Questions on a two-helix binder for kinesin light chain

The target is kinesin light chain from Rotaria sordida, in a sequence that may be one domain of the protein. Kinesin light chains help connect the kinesin motor to its cargo. Structures and binding outcomes alike are predictions computed from models of target and binder together, not measurements.

Target sequence: MFMGFAYRNQYDTDHALESLEQALWMKKKYASDDVQSIATILEGLAIIYGDKGNYHNALQHALECLIIREKCLPQNHIDIGTNFNLIADCYANIENRNMAVEYHRRALAVFKQIQSIEDPLIDISEKNIHHHRKHIHAWFLHGRKCMHRLKKRLFSS

Starting design: MVTRRELQRLVRELARRFDAFHRAVQAAMRSGSGSLSRREVNRSMRLFSLEFRLLEEMVDELERQ

This is the structural model for those sequences.
């Protein structure tokens, strides 16, 4: 997993892609019950395929990742909302506007549940800005909780 | 293998980068313009999420030892 990420940041995306594809194959073959790791690798592949402009493969991996996460996580989990946005971005780049709008709507529903805030008086243009800001806010709240847990596990004992 | 000290260093680095990213996003939202596009923010958020997951897995492995 880190080797694929490092290649993307230092060398080229083809090496990062090959490393993550091999990691996925090994996990599916030797540790197929480690579904959280498989979802993590699939998300990484979707990001890299999207960066390369290969939106069909990005979509395929993002959808497979969603299937795993929906089985393992509550419906209002931030990772599901983030996964919906990734899928929506893929559909937008494939020029399937209807599916892009649908998955953005699903992502917004998740982020609204996390924030427990709704503002129905904003027009369409402000609603798109509001959706983006709610996603960002929910994500930073989640990231801070993740960071707090990591710090407690590593620094408090 | 990855040691506790190395994981502590990685978490401190991640915390610095996370806080800097948060400040950059807040600044971009206040100005209404800036260097950060919606696509770049979403991409960075996805990469941070991946890094959080990877660090959690490494800490899980450390605790199994």
């Amino acid at each position: 997993m880190f080797m694929g990420f490092a290649y993307r940041n230092q060398y080229d995306t083809d090496h990062a892609l090959e490393s993550l594809e091999q990691a996925l194959w090994m996990k599916k073959k030797y540790a197929s019950d480690d579904v959280q790791s498989i979802a993590t690798i699939l998300e990484g592949l979707a990001i890299i395929y999207g960066d390369k402009g290969n939106y069909h493969n990005a979509l395929q991996h993002a959808l497979e990742c969603l299937i795993i996460r929906e089985k393992c996580l509550p419906q209002n989990h931030i990772d599901i909302g983030t996964n919906f946005n990734l899928i929506a971005d893929c559909y937008a780049n494939i020029e399937n506007r209807n599916m892009a709008v649908e998955y953005h709507r699903r992502a917004l529903a998740v982020f609204k549940q996390i924030q427990s805030i709704e503002d129905p008086l904003i027009d369409i243009s402000e609603k798109n800005i509001h959706h983006h800001r709610k996603h960002i806010h929910a994500w930073f709240l989640h990231g801070r909780k993740c960071m707090h847990r990591l710090k407690k596990r590593l620094f408090s004992s | 293998m990855v040691t506790r000290r190395e994981l502590q260093r990685l978490v401190r680095e991640l915390a610095r980068r996370f806080d800097a990213f948060h400040r950059a996003v807040q600044a971009a939202m206040r100005s209404g313009s800036g260097s950060l596009s919606r696509r770049e923010v979403n991409r960075s958020m996805r990469l941070f999420s991946l890094e959080f997951r990877l660090l959690e897995e490494m800490v899980d492995e450390l605790e199994r030892q």

The starting design is a 65-residue minibinder with two helices lying against target helices. On its first helix, Leu7 and Val11 meet target Leu154, while Phe18 and Phe21 meet target Trp139 and Phe140. On its second, Met45, Phe52 and Leu55 add nonpolar contacts, and Asp60 and Glu63 form salt bridges with target Arg153. Each design below starts from the best design so far.

Problem: Design 1 carries Arg4→Asp, Phe21→Val and Arg39→Val. The Arg4 side chain hydrogen-bonds to the backbone of target Arg153 and Leu154, Phe21 packs against target Trp139 and Phe140, and Arg39 only grazes target Asn93. Is the trio favored?

Solution: It is strongly disfavored by the calculation, so the starting design remains the best. The model does not place the new side chains reliably. Valine offers less surface to two aromatic residues, which may contribute, but the mutations are not separated.

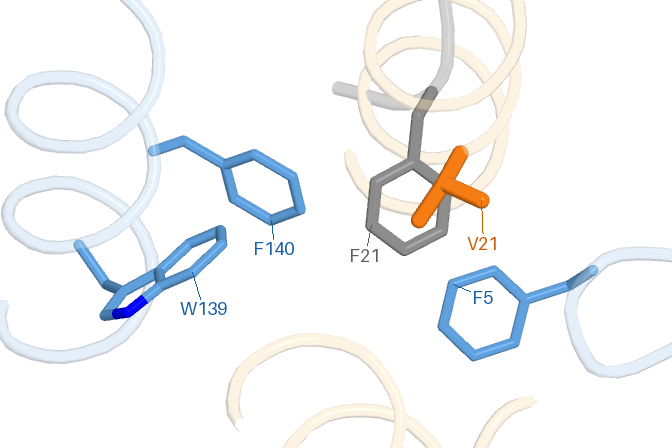
Phe21→Val near target Phe5, Trp139 and Phe140, with the old side chain gray, the new one orange and target residues blue. Only one of the repeated predictions is pictured each time, with dashes for its possible hydrogen bonds; some don't hold up in repeat predictions, and the text doesn't count them.

Problem: Design 2 combines Ala15→Leu with Arg43→Gln. Ala15 rests on target Met147, and Arg43 forms a salt bridge with target Asp51. What happens?

Solution: The calculation neither favors nor disfavors the pair, and the starting design stays. Leu15 keeps Met147, while Gln43 has only a loose brush with Asp51. Leucine's extra nonpolar surface may offset the lost charge pair.

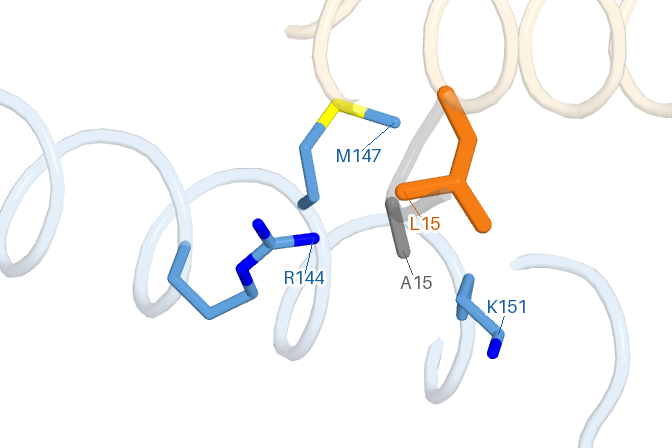
Ala15→Leu beside target Arg144, Met147 and Lys151.

Problem: Design 3 makes one mutation, His22→Glu, at a residue that sits on target Phe140. Does an acid work here?

Solution: It is about as favored as the histidine, so nothing is carried forward. Glu22 stays on Phe140 and adds a salt bridge with target Arg144. That gain may be balanced by losses on the second helix, where Leu50 leaves target Thr40 and Glu57 loses its hydrogen bond to target Ser37.

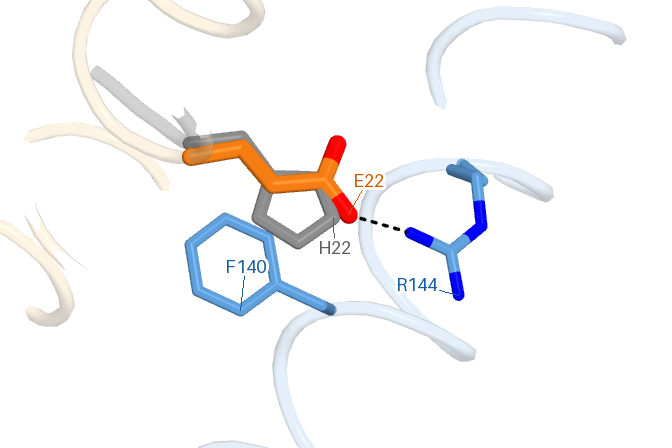
His22→Glu with target Phe140 and Arg144.

Problem: Design 4 pairs Ala15→Ser with Met29→Glu. Ala15 touches target Met147, and Met29 lies on target Arg133 and Ile136. Is the more polar pair favored?

Solution: The calculation sees little difference, and the starting design is kept. Ser15 hydrogen-bonds to target Lys151, whereas Glu29 comes only loosely near target Arg133 and His137. The contacts do not show clearly why losing Met29's packing costs so little.

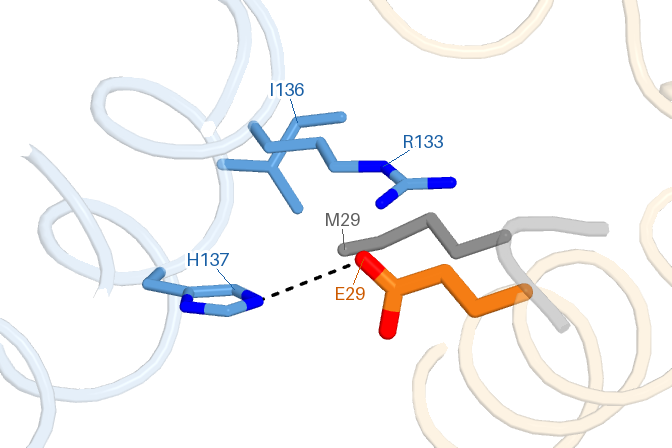
Met29→Glu near target Arg133, Ile136 and His137.

Problem: Design 5 brings together Phe21→Ser, Arg43→Gln and Met45→Ile. Phe21 covers target Trp139 and Phe140, and Arg43 pairs with target Asp51. Met45 packs against target His135, Ile136 and Trp139, and its backbone hydrogen-bonds to Trp139. How does the trio fare?

Solution: It is disfavored by the calculation, and the starting design holds. Ser21 has just a slight touch on Phe140, Gln43 has no lasting partner, and Ile45 keeps only Trp139. Small, polar serine probably covers the aromatic patch poorly, though the blame cannot be divided.

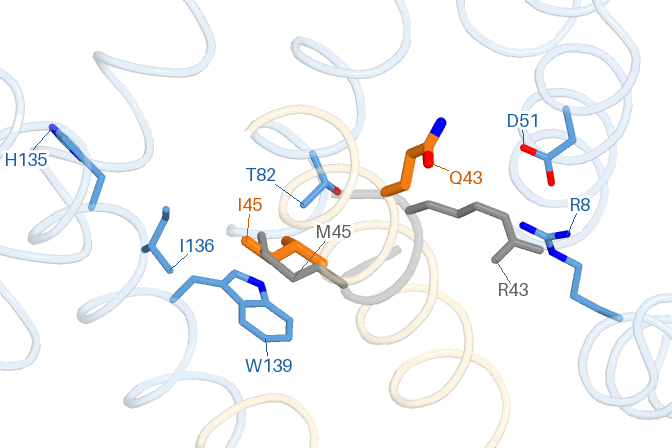
Met45→Ile and Arg43→Gln, with target Asp51, His135, Ile136 and Trp139 among the residues drawn.

Problem: Design 6 has Arg12→Leu and Glu57→Thr. Arg12 lies against target Phe155, and Glu57 hydrogen-bonds to target Ser37. Are these contacts replaceable?

Solution: The pair leaves the calculation nearly unmoved, so the starting design stays. Leu12 still covers Phe155, as suits a nonpolar side chain, while Thr57 is only loosely near Ser37.

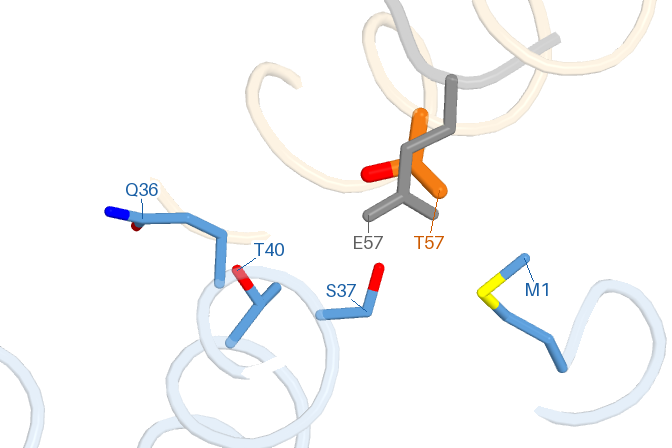
Glu57→Thr near target Met1, Gln36, Ser37 and Thr40.

Problem: Design 7 introduces Met29→Phe, Glu57→Val and Met58→Phe. Met29 lies on target Arg133 and Ile136, Glu57 hydrogen-bonds to target Ser37, and Met58 has only a faint contact with target Phe2. What does the added nonpolar character do?

Solution: The trio is strongly favored by the calculation and becomes the best design so far. Phe29 keeps both partners, Val57 packs against target Ser37 and Ile41, and Phe58 reaches target Ser19, Leu20 and Ala23. The binder also settles differently on the target, losing the Arg43 salt bridge with Asp51. More nonpolar burial is a likely reason, shared among three mutations.

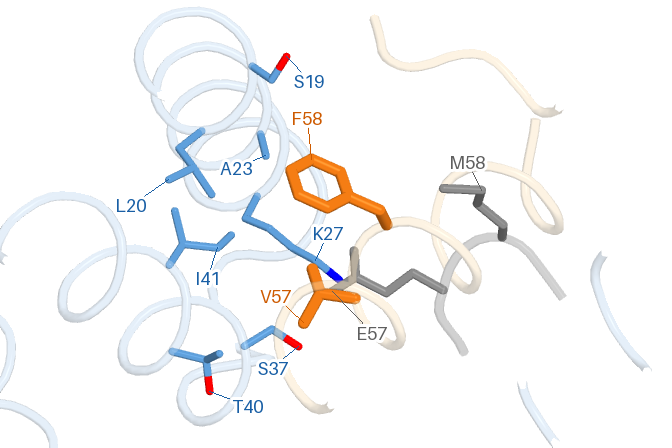
Glu57→Val and Met58→Phe, with target Ser19, Leu20, Ala23, Ser37 and Ile41 among the residues drawn.

Problem: Design 8 tries His22→Glu again, now on the improved background, where His22 packs against target Phe140 and hydrogen-bonds to target Arg144. Does the background change the answer?

Solution: It does not; the calculation again shows no real preference, and the histidine stays. Glu22 forms a salt bridge with Arg144, but binder Asp19 loses its own with the same arginine. One charge pair seems to replace another.

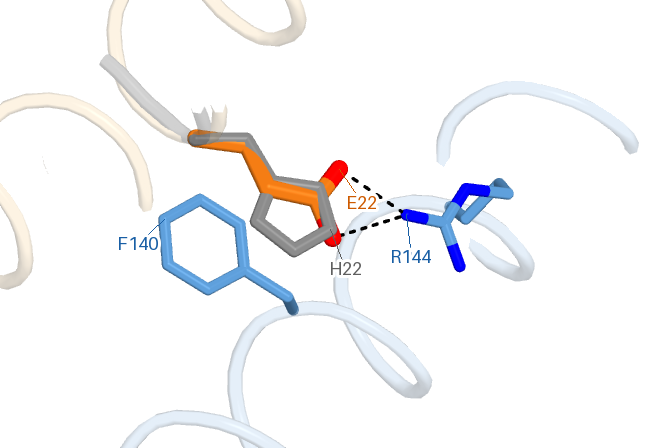
His22→Glu on the newer background, with target Phe140 and Arg144.

Problem: Design 9 makes the single mutation Phe48→Trp, where the phenylalanine packs against target Trp139. Is a larger aromatic favored?

Solution: It is neither favored nor disfavored, so Phe48 stays. Trp48 meets the same target tryptophan, suggesting that either aromatic serves there.

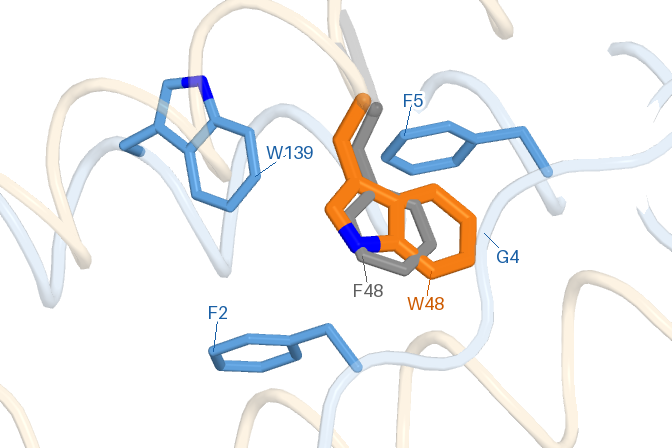
Phe48→Trp with target Phe2, Gly4, Phe5 and Trp139.

Problem: Design 10 carries Glu13→Phe and Phe29→Tyr. Glu13 has no lasting target contact, while Phe29 packs against target Arg133 and Ile136. What is the verdict?

Solution: The pair is strongly disfavored by the calculation, and the best design so far stands. Phe13 finds target Asn9, and Tyr29 keeps Arg133 but loses Ile136. Binder Arg53 also loses a salt bridge with target Asp79. These changes do not fully explain so large a drop, and the two mutations are not separated.

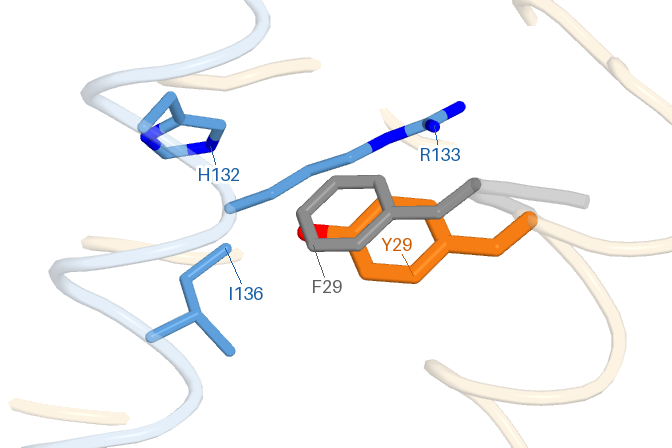
Phe29→Tyr near target His132, Arg133 and Ile136.

Problem: Design 11 reverses a charge with Glu61→Arg. Glu61 packs against target Lys27 and forms a salt bridge with it. Can arginine take over?

Solution: This mutation is strongly disfavored by the calculation and is not kept. Arg61 has no steady target partner. The likely reason is simple: arginine and lysine are both positive, so attraction gives way to repulsion.

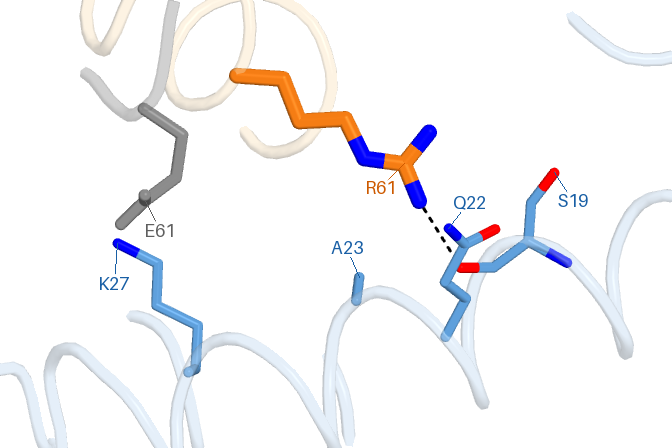
Glu61→Arg near target Ser19, Gln22, Ala23 and Lys27.

Problem: Design 12 joins Arg17→Lys, Phe29→Thr and Arg46→Ile. Arg17 lightly contacts target Gly4 and Phe5, Phe29 lies on target Arg133 and Ile136, and Arg46 packs against target Thr82. Does the interface tolerate all three?

Solution: The calculation strongly disfavors them, leaving the best design so far unchanged. Lys17 and Ile46 have no lasting target contact, Thr29 keeps only Arg133, and the binder shifts. Threonine's smaller nonpolar surface may matter, but the trio hides each share.

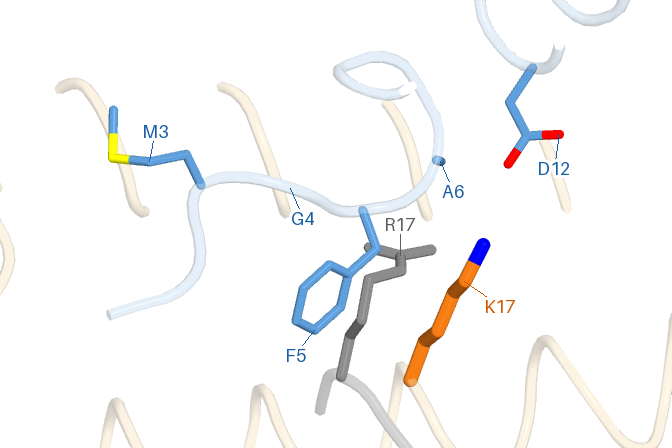
Arg17→Lys near target Met3, Gly4, Phe5, Ala6 and Asp12.

Problem: Design 13 makes Glu6→Met and Arg46→Leu. Glu6 packs against and hydrogen-bonds to target His15, and Arg46 touches target Thr82. Are nonpolar replacements favored?

Solution: They are strongly disfavored together, and neither is carried forward. Met6 retains only a weak contact with His15, while Leu46 still meets Thr82. Replacing polar glutamate with methionine may be costly beside histidine, though the pair does not prove it.

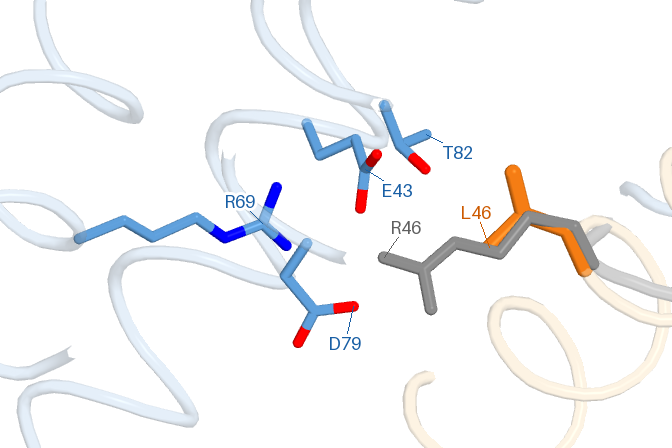
Arg46→Leu near target Glu43, Arg69, Asp79 and Thr82.

Problem: Design 14 enlarges two first-helix residues with Gln8→Tyr and Ala15→Ile. The Gln8 side chain hydrogen-bonds to the backbone of target Leu154 and packs against target Phe155; Ala15 touches target Met147. Does size help?

Solution: The pair is strongly disfavored by the calculation, so both old residues stay. Tyr8 covers target Lys151, Leu154 and Phe155, and Ile15 covers target Met147, His148 and Lys151. Yet Arg4 loses its bond to the Arg153 backbone, and Arg12 leaves Phe155. The added bulk may disturb its neighbors.

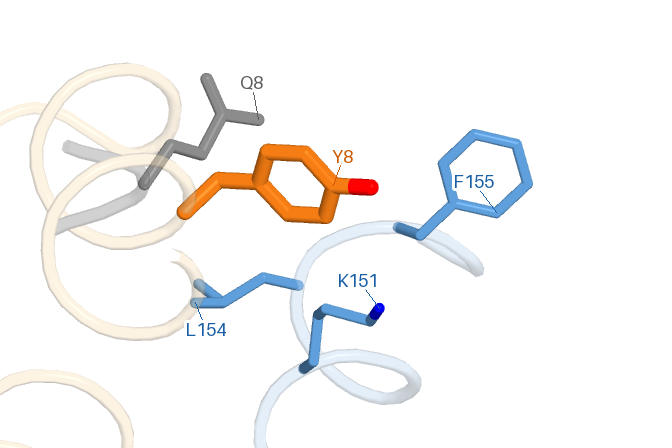
Gln8→Tyr with target Lys151, Leu154 and Phe155.

Problem: Design 15 places two phenylalanines, Leu7→Phe and Glu51→Phe. Leu7 packs against target Leu154, while the Glu51 side chain hydrogen-bonds to the backbone of target Phe5 and rests on that residue. What follows?

Solution: The calculation strongly disfavors the pair, and the best design so far stays put. Neither new side chain is placed reliably. Phenylalanine cannot replace glutamate's side-chain hydrogen bond, a possible part of the loss.

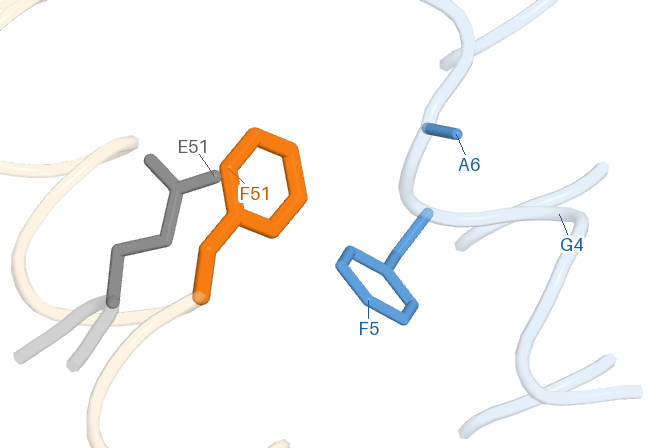
Glu51→Phe near target Gly4, Phe5 and Ala6.

Problem: Design 16 combines Asn42→Tyr with Val59→Ile. The Asn42 side chain hydrogen-bonds to the backbone of target Pro120, and Val59 packs against target Arg153 and Leu154. Is the larger pair favored?

Solution: Yes, it is favored by the calculation and becomes the best design so far. Tyr42 packs against target Ile117, His132 and Ile136 and hydrogen-bonds to His132; Ile59 keeps Val59's partners. Tyrosine can offer both an aromatic surface and a polar group, but the gain belongs to the pair.

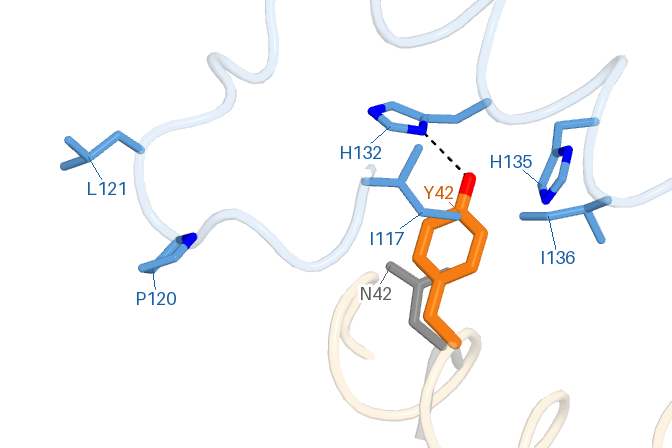
Asn42→Tyr, with target Ile117, Pro120, His132 and Ile136 among the residues drawn.

Problem: Design 17 holds Val2→Gln, Arg17→Val and His22→Leu. Val2 lightly touches target Ser19, Arg17 packs against target Phe5, and His22 contacts target Phe140 and hydrogen-bonds to target Arg144. How does it rank?

Solution: It is strongly disfavored by the calculation, and none of the three is kept. Gln2 and Val17 lack steady target contacts, while Leu22 retains Phe140 alone. Leucine cannot hydrogen-bond to Arg144 through its side chain, one plausible cost among several.

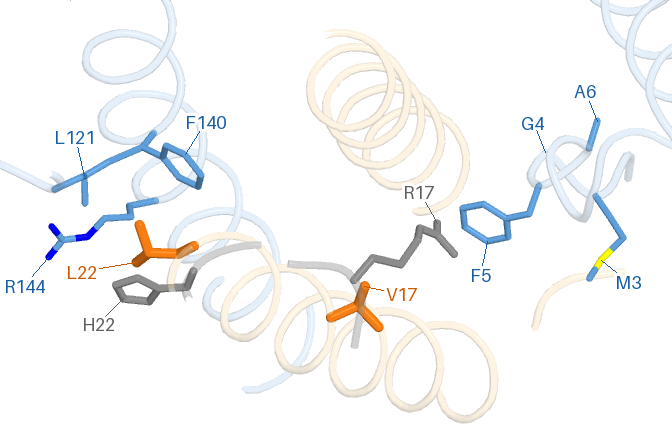
Arg17→Val and His22→Leu, with target Phe5, Phe140 and Arg144 among the residues drawn.

Problem: Design 18 has Leu10→Met, Phe29→Tyr and Arg46→Gln. Leu10 has no steady target contact. Phe29 packs against target Arg133 and Ile136, with a backbone hydrogen bond to Arg133, and Arg46 packs against target Thr82. Does this gentler set matter?

Solution: Hardly; the calculation is indifferent, and the best design so far remains. Met10 is still without a partner, Tyr29 keeps only Arg133, and Gln46 lightly touches target Thr82 and Leu121. Tyr29 is thus tolerated in this setting, despite its part in the poor result of design 10.

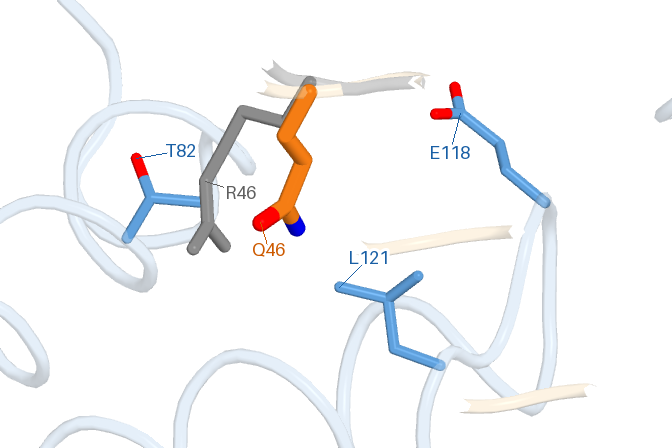
Arg46→Gln near target Thr82, Glu118 and Leu121.

Problem: Design 19 makes one mutation, Arg53→Phe. Arg53 packs against target Thr40 but lies close to target Arg69, which has the same charge. Is an aromatic favored instead?

Solution: It is favored by the calculation and becomes the best design so far. Phe53 packs against target Ser37, Thr40 and Ile41. The binder shifts, Arg43 pairs with target Asp51, and Leu50 reaches target Leu20 and Gly44. Gaining nonpolar contact while removing a like-charge neighbor is the likely reason.

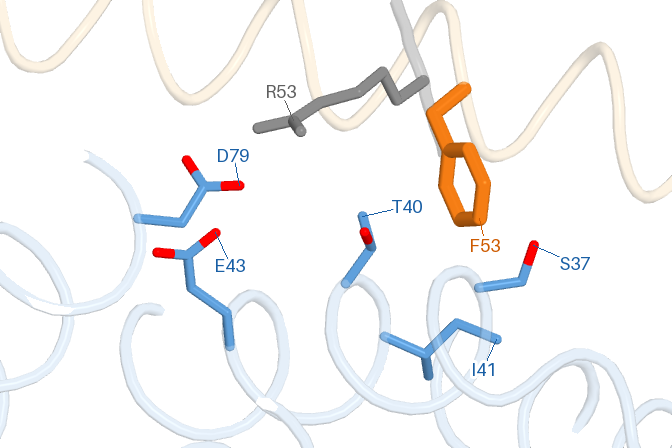
Arg53→Phe, with target Ser37, Thr40 and Ile41 among the residues drawn.

The best design overall is design 19, which the calculation strongly favors over the start. It carries Met29→Phe, Asn42→Tyr, Arg53→Phe, Glu57→Val, Met58→Phe and Val59→Ile.

Final design: MVTRRELQRLVRELARRFDAFHRAVQAAFRSGSGSLSRREVYRSMRLFSLEFFLLEVFIDELERQ

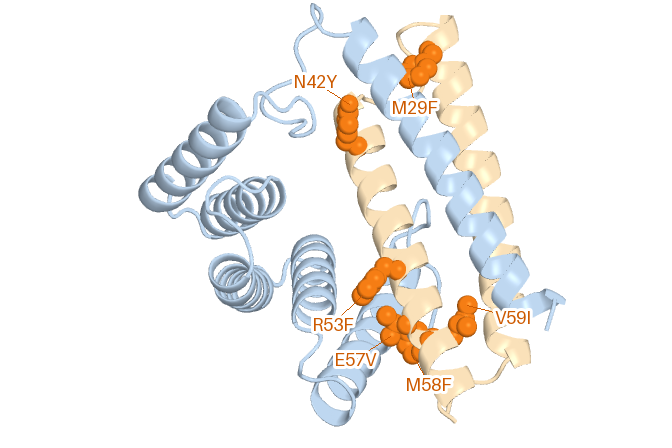
The whole final complex, with the target pale blue, the binder pale orange and the side chains that differ from the start as orange spheres.

What does this target want from a binder? The predictions favor nonpolar side chains on the second helix where it faces target Ser19 to Ala23 and Ser37 to Ile41. Phe53 has the clearest support, since it was tested alone; Val57 and Phe58 share their credit with Phe29. Tyr42 suits the surface around target His132 and Ile136, though it arrived with Ile59.

Around target Trp139 and Phe140, aromatic side chains look valuable. Both sets that remove Phe21 are disfavored, while position 48 accepts phenylalanine or tryptophan. Position 22, near target Arg144, accepts histidine or glutamate; leucine appears only in a disfavored set. At position 29, phenylalanine is the safest choice on the improved background, with tyrosine giving mixed results.

Charge should complement the target. Glu61 opposite target Lys27 is the firmest case, and reversing it is best avoided. Polar side chains at positions 4, 6, 8 and 51 also deserve caution: every set that replaces one is strongly disfavored, though none isolates it. Finally, more contact is not always better, as the bulkier pair at positions 8 and 15 shows.